Mutations in a nanobody designed against an Asp23/Gls24 family protein

The target is an Asp23/Gls24 family envelope stress response protein from Actinomycetes, possibly a single domain of it.

Target sequence: MSSDEAPDQAEAVATAVLAVPGVHSLHAGLLGEAATYLPGRRVNGVRLGADDCEVHVVLAWDVPVLETADRVRVAVEPLVAGPVHVTVEDLAPQADQP

Starting nanobody (the binder), numbered sequentially along the chain: EVQLVESGGGLVQPGGSLRLSCAASGFTISSYIMAWFRQAPGKEREGVSGIRVSSGRTYYADSVKGRFTISSDNAKNTVYLQMNSLRPEDTAVYYCARFYSRRYTPGSTDDGFYWGKGTLVTVSS

This is the structural model for those sequences.
Amino acid sequence: MSSDEAPDQAEAVATAVLAVPGVHSLHAGLLGEAATYLPGRRVNGVRLGADDCEVHVVLAWDVPVLETADRVRVAVEPLVAGPVHVTVEDLAPQADQP
Amino acid sequence: EVQLVESGGGLVQPGGSLRLSCAASGFTISSYIMAWFRQAPGKEREGVSGIRVSSGRTYYADSVKGRFTISSDNAKNTVYLQMNSLRPEDTAVYYCARFYSRRYTPGSTDDGFYWGKGTLVTVSS
């Protein structure tokens, strides 16, 4: 898979992460360091490295954190080459709020 | 070293009130999300309420909204849970917890919380 597919891959990862029950949002990090930067936009919480993928999430405050993080990893694995690293950055009120 | 010490639990009649305290040491609560969880016998631990201390933003389980109020006192480094209109189903061990950001490692038992020891609340006639 060539690097020319990175914009579609980052968006596919973000979509898969947000579909996992208990994920509130993606988190770009304090300085925006945990994001994929594209022309005119960015994909928060997804960093595609040369041989790994980082996802950074905000979870609903009341979900099982370990199980939810593992479901995120599993959901992303088929979309990328190499290991998927999940960081739970923060918690949010109620899963239905932005 | 980080410590969370809960107090204020006890036996109370249905409709009564209790105030739980979580005294923190080894860190300053102002930078953290602090939360209350509870575990009834034979049940899984569930979230009750949380607070992002820096902003005052609060979180409540639907089952306790309108009855419980979480608050903090930064000068005392303490989080409180005011529990009103108590019901028998509120009977549980209540745990104070501090959230921290972490990288998930498959197979880890580290769930991203530092847990207190718990305080028992019994609601019974």
């Amino acid at each position: 898979m060539s690097s020319d597919e990175a914009p579609d891959q980052a968006e596919a990862v973000a979509t898969a992460v947000l579909a996992v029950p208990g994920v509130h949002s993606l988190h770009a990090g304090l300085l925006g360091e945990a994001a994929t930067y594209l022309p005119g936009r960015r994909v928060n919480g997804v960093r595609l490295g040369a041989d790994d993928c980082e996802v950074h999430v905000v979870l609903a405050w009341d979900v099982p954190v370990l199980e939810t993080a593992d479901r995120v990893r599993v959901a992303v694995e088929p979309l990328v080459a190499g290991p998927v690293h999940v960081t739970v950055e923060d918690l949010a009120p109620q899963a239905d709020q932005p | 070293e980080v410590q969370l010490v809960e107090s204020g639990g006890g036996l109370v009649q249905p409709g009564g009130s209790l105030r739980l305290s979580c005294a923190a040491s080894g860190f300053t609560i102002s930078s953290y999300i602090m939360a209350w969880f509870r575990q009834a016998p034979g049940k899984e631990r569930e979230g009750v309420s949380g607070i992002r201390v820096s902003s005052g933003r609060t979180y409540y389980a639907d089952s306790v909204k309108g009855r419980f109020t979480i608050s903090s006192d930064n000068a005392k480094n303490t989080v409180y849970l005011q529990m009103n209109s108590l019901r028998p189903e509120d009977t549980a061990v209540y745990y104070c917890a501090r959230f921290y950001s972490r990288r998930y490692t498959p197979g880890s038992t580290d769930d991203g919380f530092y847990w207190g020891k718990g305080t028992l609340v019994t609601v019974s006639s």

All structures and outcomes here are computed predictions, with no laboratory measurement behind them.

The first design carries R103L, and its predicted binding is far weaker than that of the starting nanobody. Binder R103, in CDR3, originally lies against H85 on a strand of the target. With leucine there, no reliable binding pose emerges. Leucine keeps some bulk but lacks arginine's reach, charge and hydrogen-bond donors, any of which may matter here. The starting nanobody remains the current lead.

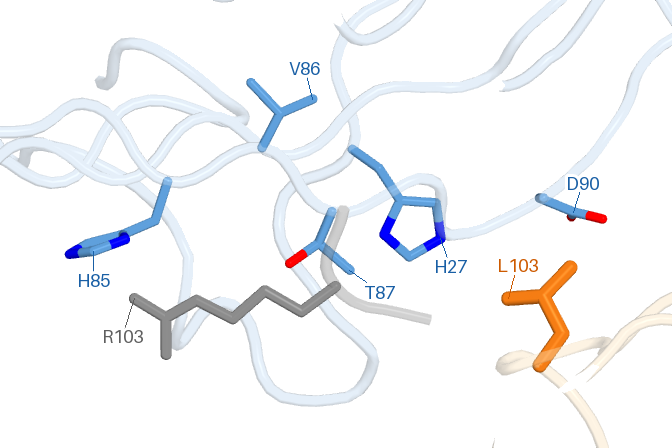
R103L overlaid on the earlier pose near target H85, V86 and T87, with the old side chain in gray, the new one in orange and target residues in blue. Only one of the repeated predictions is pictured each time, with dashes for its possible hydrogen bonds; only those that persist from model to model count as bonds in the text.

The Y59R/D111T form of the binder is predicted to grip the target much less tightly than the current lead. Binder Y59 in CDR2 rests on target W61, A92 and P93, while D111 in CDR3 meets target L66. The mutant cannot be placed with confidence. Removing an aromatic ring from a tryptophan and proline surface is a plausible cost, but the two mutations cannot be separated, and neither is kept.

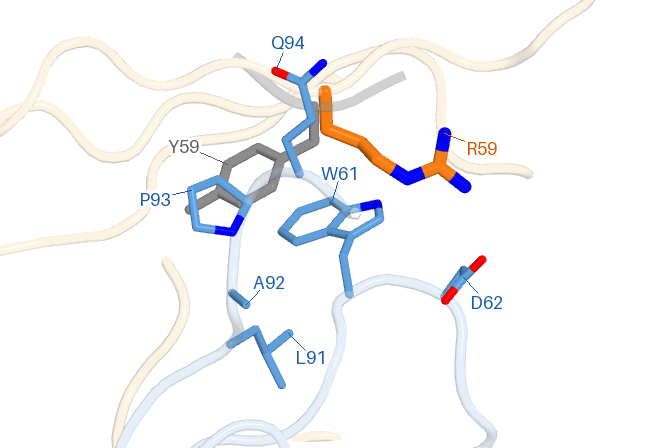
Y59R with target W61, A92 and P93.

The R52N/R103Y mutant looks, in prediction, like a large step backward. Binder R52 in CDR2 forms a salt bridge with target D90, which the shorter, neutral asparagine cannot reproduce, and tyrosine replaces the arginine next to target H85. The resulting pose is too uncertain to show new contacts. Either mutation could be responsible, and both are discarded.

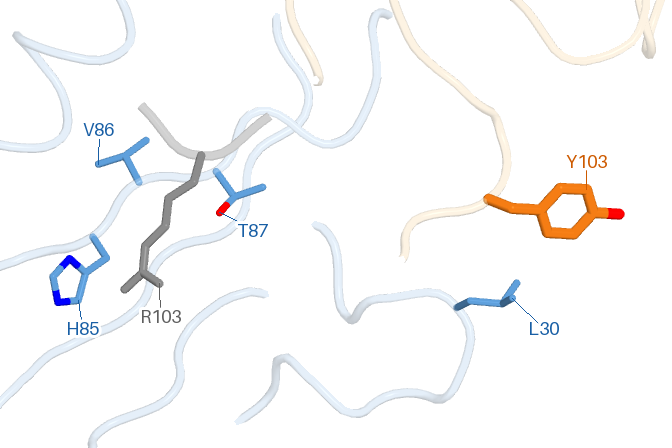
R103Y superimposed on the earlier pose, with target H85, V86 and T87.

One would expect the R57K variant to bind the target more tightly than the current lead. Binder R57 in CDR2 sits against target P93, whereas lysine only grazes it. The positive charge is preserved on a slimmer side chain, but the reduced contact does not explain the gain. R57K becomes the current lead.

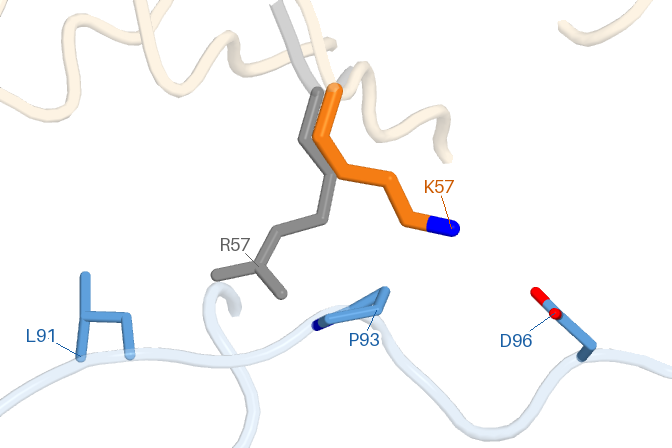
R57K with target L91, P93 and D96.

For the R102D variant, we expect binding to be far weaker than the current lead's. Binder R102 in CDR3 makes a backbone-to-backbone hydrogen bond with target V88. Aspartate could in principle make the same bond, yet no dependable pose is found. The side chain therefore seems to matter too, perhaps because a negative charge is unwelcome near a stretch of the target that includes E89 and D90. R102 is retained.

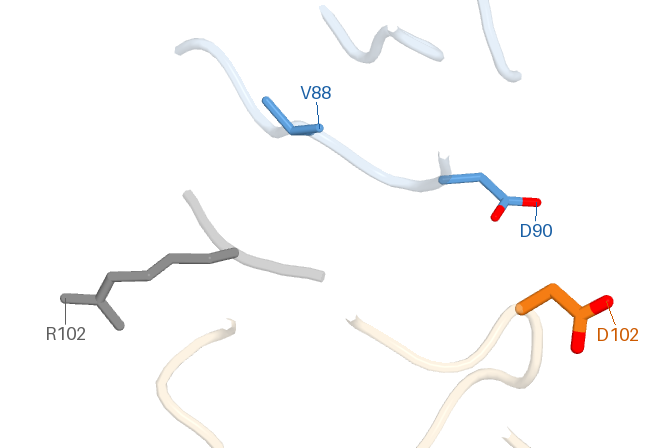
R102D overlaid on the earlier pose, with target V88 and D90.

The next design tests R103Y alone, and its predicted binding is far weaker than that of the current lead. In the lead, binder R103 both lies against target H85 and forms a salt bridge with target E54. Tyrosine could stack on a histidine but offers no charge to a glutamate, and the mutant has no convincing pose. Together with the leucine result, this suggests that bulk alone is insufficient at position 103, which stays arginine.

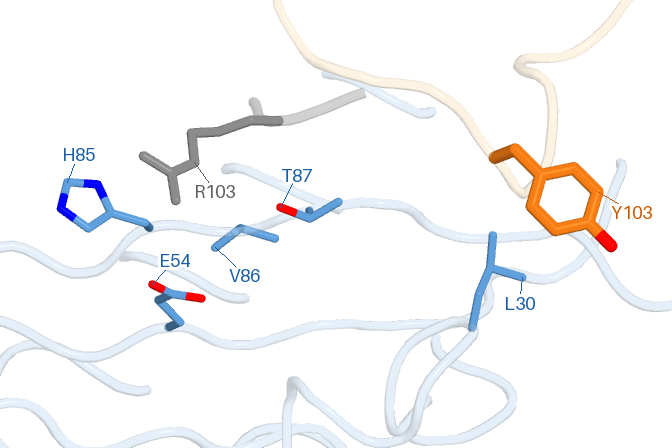
R103Y superimposed on the earlier pose, with target E54, H85 and T87.

The I33Y/F99K form is predicted to hold the target far less tightly than the current lead. Binder I33 in CDR1 contacts target L91, and F99 in CDR3 spreads across target V88, E89, D90 and L91. The mutant's placement is unresolved. Tyrosine may crowd L91, and lysine, despite the acidic residues nearby, may be a poor substitute for a flat nonpolar ring. Their separate effects are unknown, and the pair is dropped.

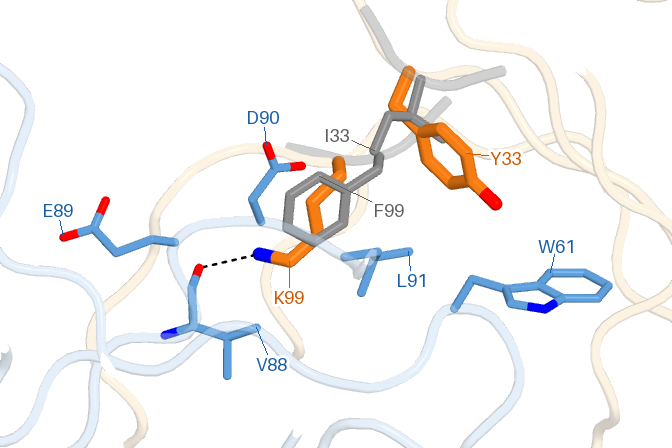
I33Y/F99K with target W61 and V88 through L91.

The F99S mutant also appears to be a major setback in predicted binding. Serine is too small to cover the target segment from V88 to L91 as binder F99 does, and no trustworthy pose remains. Because this mutation comes alone, it supports the inference that the ring's broad nonpolar contact helps anchor the nanobody. The current lead is unchanged.

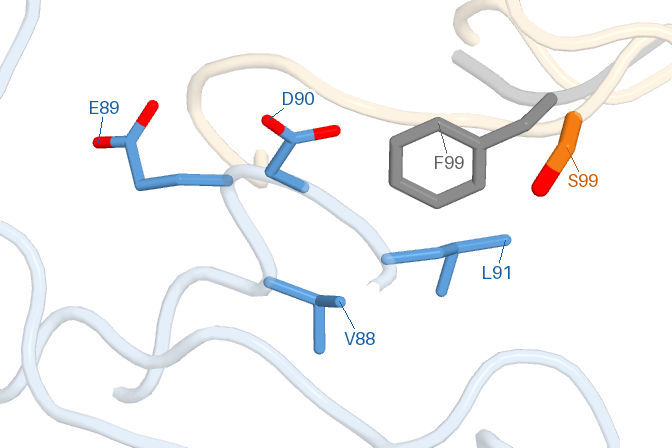
F99S overlaid on the earlier pose, with target V88, E89, D90 and L91.

Compared with the current lead, the Y59F/S101P variant is expected to bind more tightly. Binder F59 keeps tyrosine's contacts with target W61 and P93, so the hydroxyl seems dispensable there. In CDR3, P101 still touches target E89 but gives up the hydrogen bonds that serine makes to E89 and to the V88 backbone. A less polar ring or a stiffer loop could help, although this comparison cannot credit either. Both mutations enter the current lead.

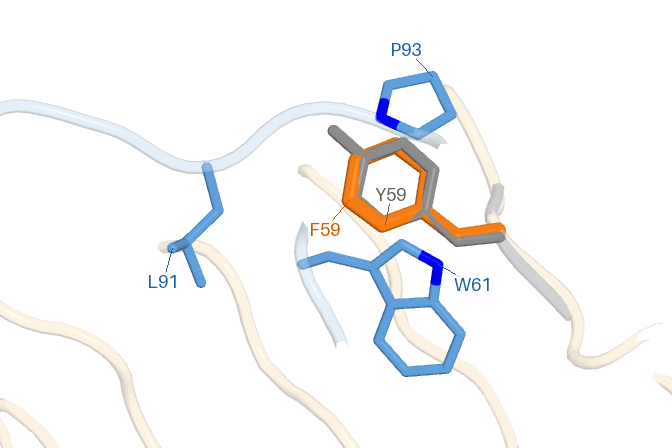
Y59F with target W61, L91 and P93.

For F99Y, we expect weaker binding than the current lead's. The tyrosine gains a hydrogen bond to the backbone of target V88 and still contacts V88 and L91, but it loses phenylalanine's packing against E89 and D90. Accommodating the hydroxyl, or stripping water from it, may cost more than the new bond returns. Binder F99 is kept.

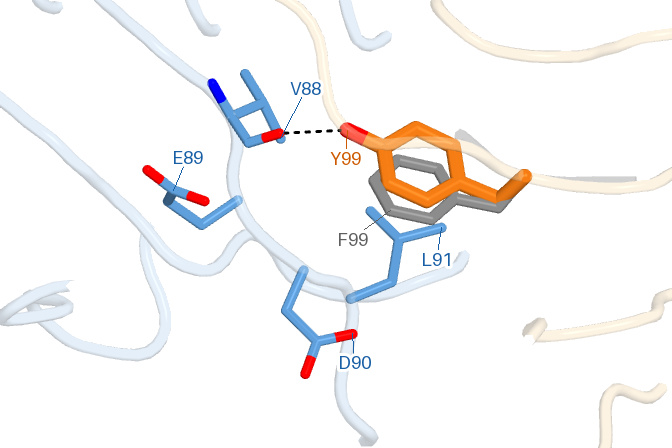
F99Y with target V88, E89, D90 and L91.

The T105S design has predicted binding on par with that of the current lead. Neither threonine nor serine at this CDR3 position makes a lasting contact with the target, which fits the small consequence of removing a methyl group. The neighboring binder residue P106 settles against target R73 without an evident benefit. The mutation is not adopted on its own.

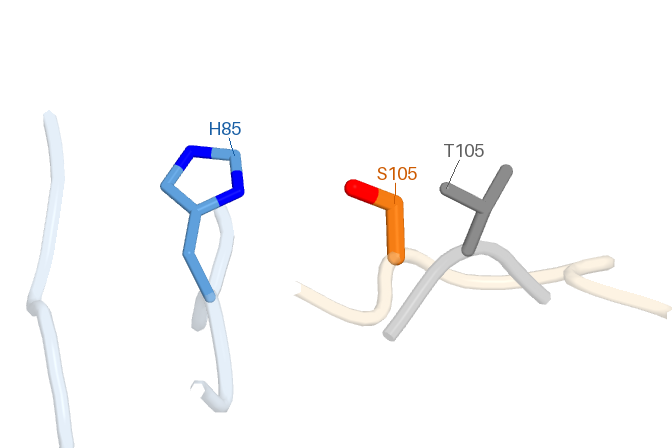
T105S with target H85.

The T105S/P106A form is predicted to grip the target more tightly than the current lead. Binder S105 now hydrogen-bonds to target H85, and A106 rests against R73 on the target's helix, which proline only brushes in the lead. Binder Y104 also shifts, gaining contact with target V65 and V88 while losing its packing on D70 and V86 and its hydrogen bond to D70.

Since T105S alone makes little difference, P106A appears necessary for the gain, either by itself or in cooperation with the serine. Removing the proline ring may let the loop relax and seat Y104 in more nonpolar surroundings. The double mutant becomes the current lead.

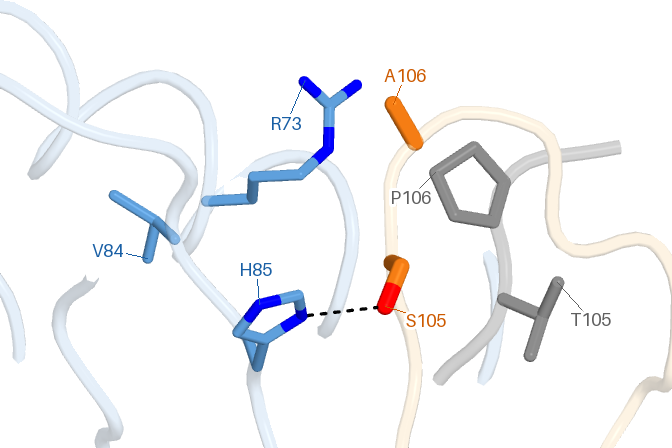
T105S/P106A with target R73, V84 and H85.

The P101S reversion looks roughly neutral for predicted binding. Serine at binder position 101 regains its hydrogen bond to the backbone of target V88 and, like proline, contacts E89. The position thus seems to accept either residue. This hints that Y59F supplies the earlier gain from Y59F/S101P, although the loop has changed since that comparison. The current lead keeps P101.

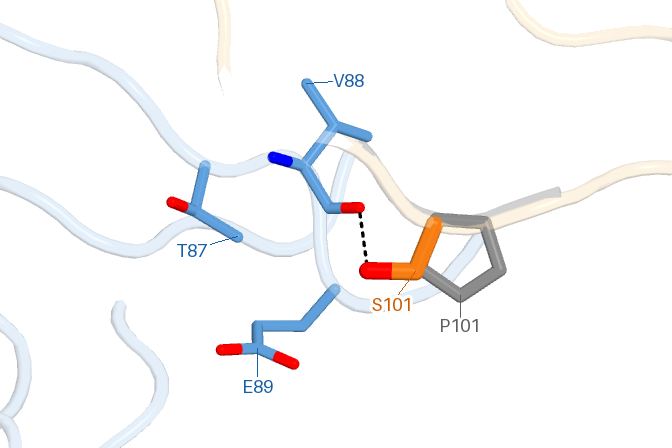
P101S with target T87, V88 and E89.

One would expect the F99Y/S108R variant to bind far more weakly than the current lead. Binder Y99 again hydrogen-bonds to the target V88 backbone, and it packs against V88, D90 and L91 but not E89. At CDR3 position 108, serine and arginine alike only skim target L66. F99Y is already unfavorable in an earlier background, and S108R may add to the penalty, but the contacts do not account for so large a drop. Neither is carried forward.

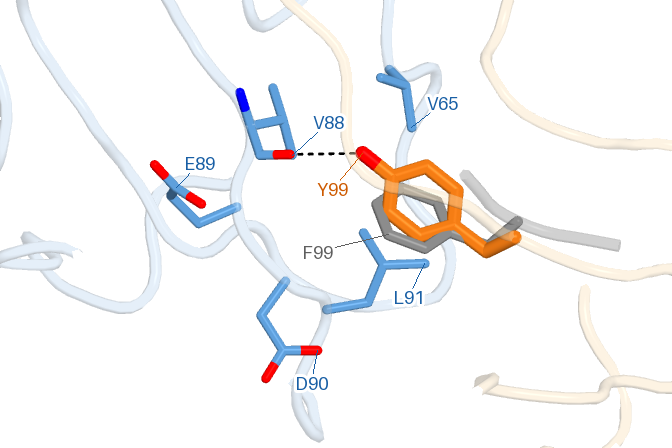
F99Y with target V65 and V88 through L91.

For the D110E variant, we expect binding to be stronger than the current lead's. The mutation lengthens an acidic CDR3 side chain by one methylene group, and both versions make only marginal contact with target L66. The contacts offer no explanation, though an indirect effect on the loop's shape is possible. D110E joins the current lead.

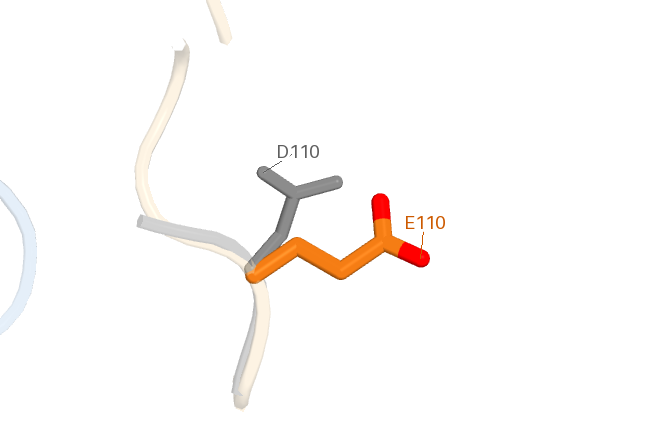
D110E, with no target residue close enough to be drawn.

The R103D design has far weaker predicted binding than the current lead. Binder R103 packs against target H85 and hydrogen-bonds to it, whereas aspartate makes both kinds of contact with T87 instead. The bond from binder S105 to H85 disappears as well. Aspartate also brings negative charge toward target E54. With leucine, tyrosine and aspartate all faring poorly, the likeliest inference is that this site favors a long, positively charged hydrogen-bond donor. R103 stays.

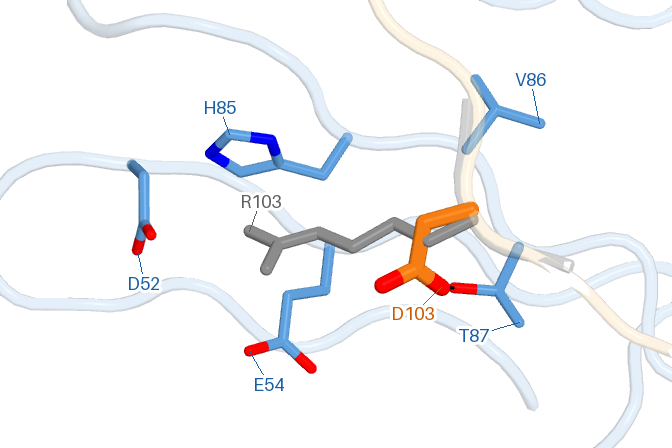
R103D with target D52, E54, H85 and T87.

The best design overall is R57K/Y59F/S101P/T105S/P106A/D110E. It has a confidently modelled interface and is predicted to bind far better than the starting nanobody.

Final sequence: EVQLVESGGGLVQPGGSLRLSCAASGFTISSYIMAWFRQAPGKEREGVSGIRVSSGKTFYADSVKGRFTISSDNAKNTVYLQMNSLRPEDTAVYYCARFYPRRYSAGSTEDGFYWGKGTLVTVSS

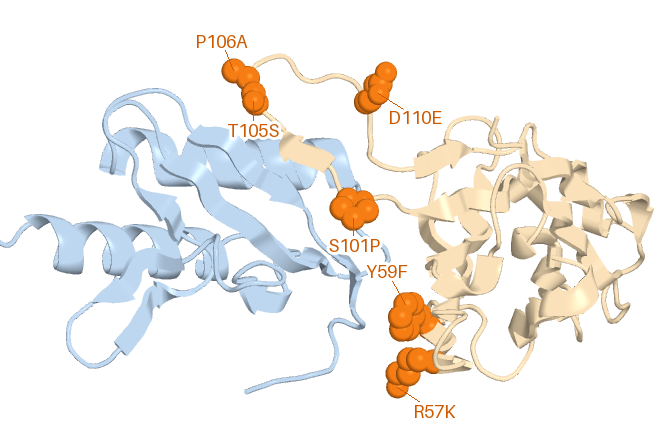
The whole final complex, with the target in pale blue, the binder in pale orange and side chains that differ from the start as orange spheres.

The predictions favor a binder whose CDR3 runs along the target strand from H85 to V88, with backbone hydrogen bonds from binder R102 to V88 and from Y104 to V86. The clearest side-chain preferences are phenylalanine at binder position 99, covering target V88 through L91, and arginine at 103, beside target H85. Arginine is also preferred over aspartate at 102. Small residues at 105 and 106, serine and alanine together, suit target H85 and R73, and Y104 then lies among target V65, L66, A69, V86 and V88.

Around this core, the modelled interface has an aromatic ring at binder position 59 against target W61 and P93, a salt bridge from binder R52 to target D90, and the nonpolar binder residues I33 and F113 on target L91. Support for these is less direct, since I33 and R52 are changed only alongside other residues and Y104 and F113 are never mutated. Position 101 accepts serine or proline, while K57 and E110 are favored for reasons the contacts leave open.

The predictions argue against acidic residues at 102 or 103, against leucine or tyrosine at 103, and against shrinking F99 or adding a hydroxyl to it. An extra hydrogen bond is not in itself a predicted gain on this target, particularly when it comes at the expense of nonpolar packing.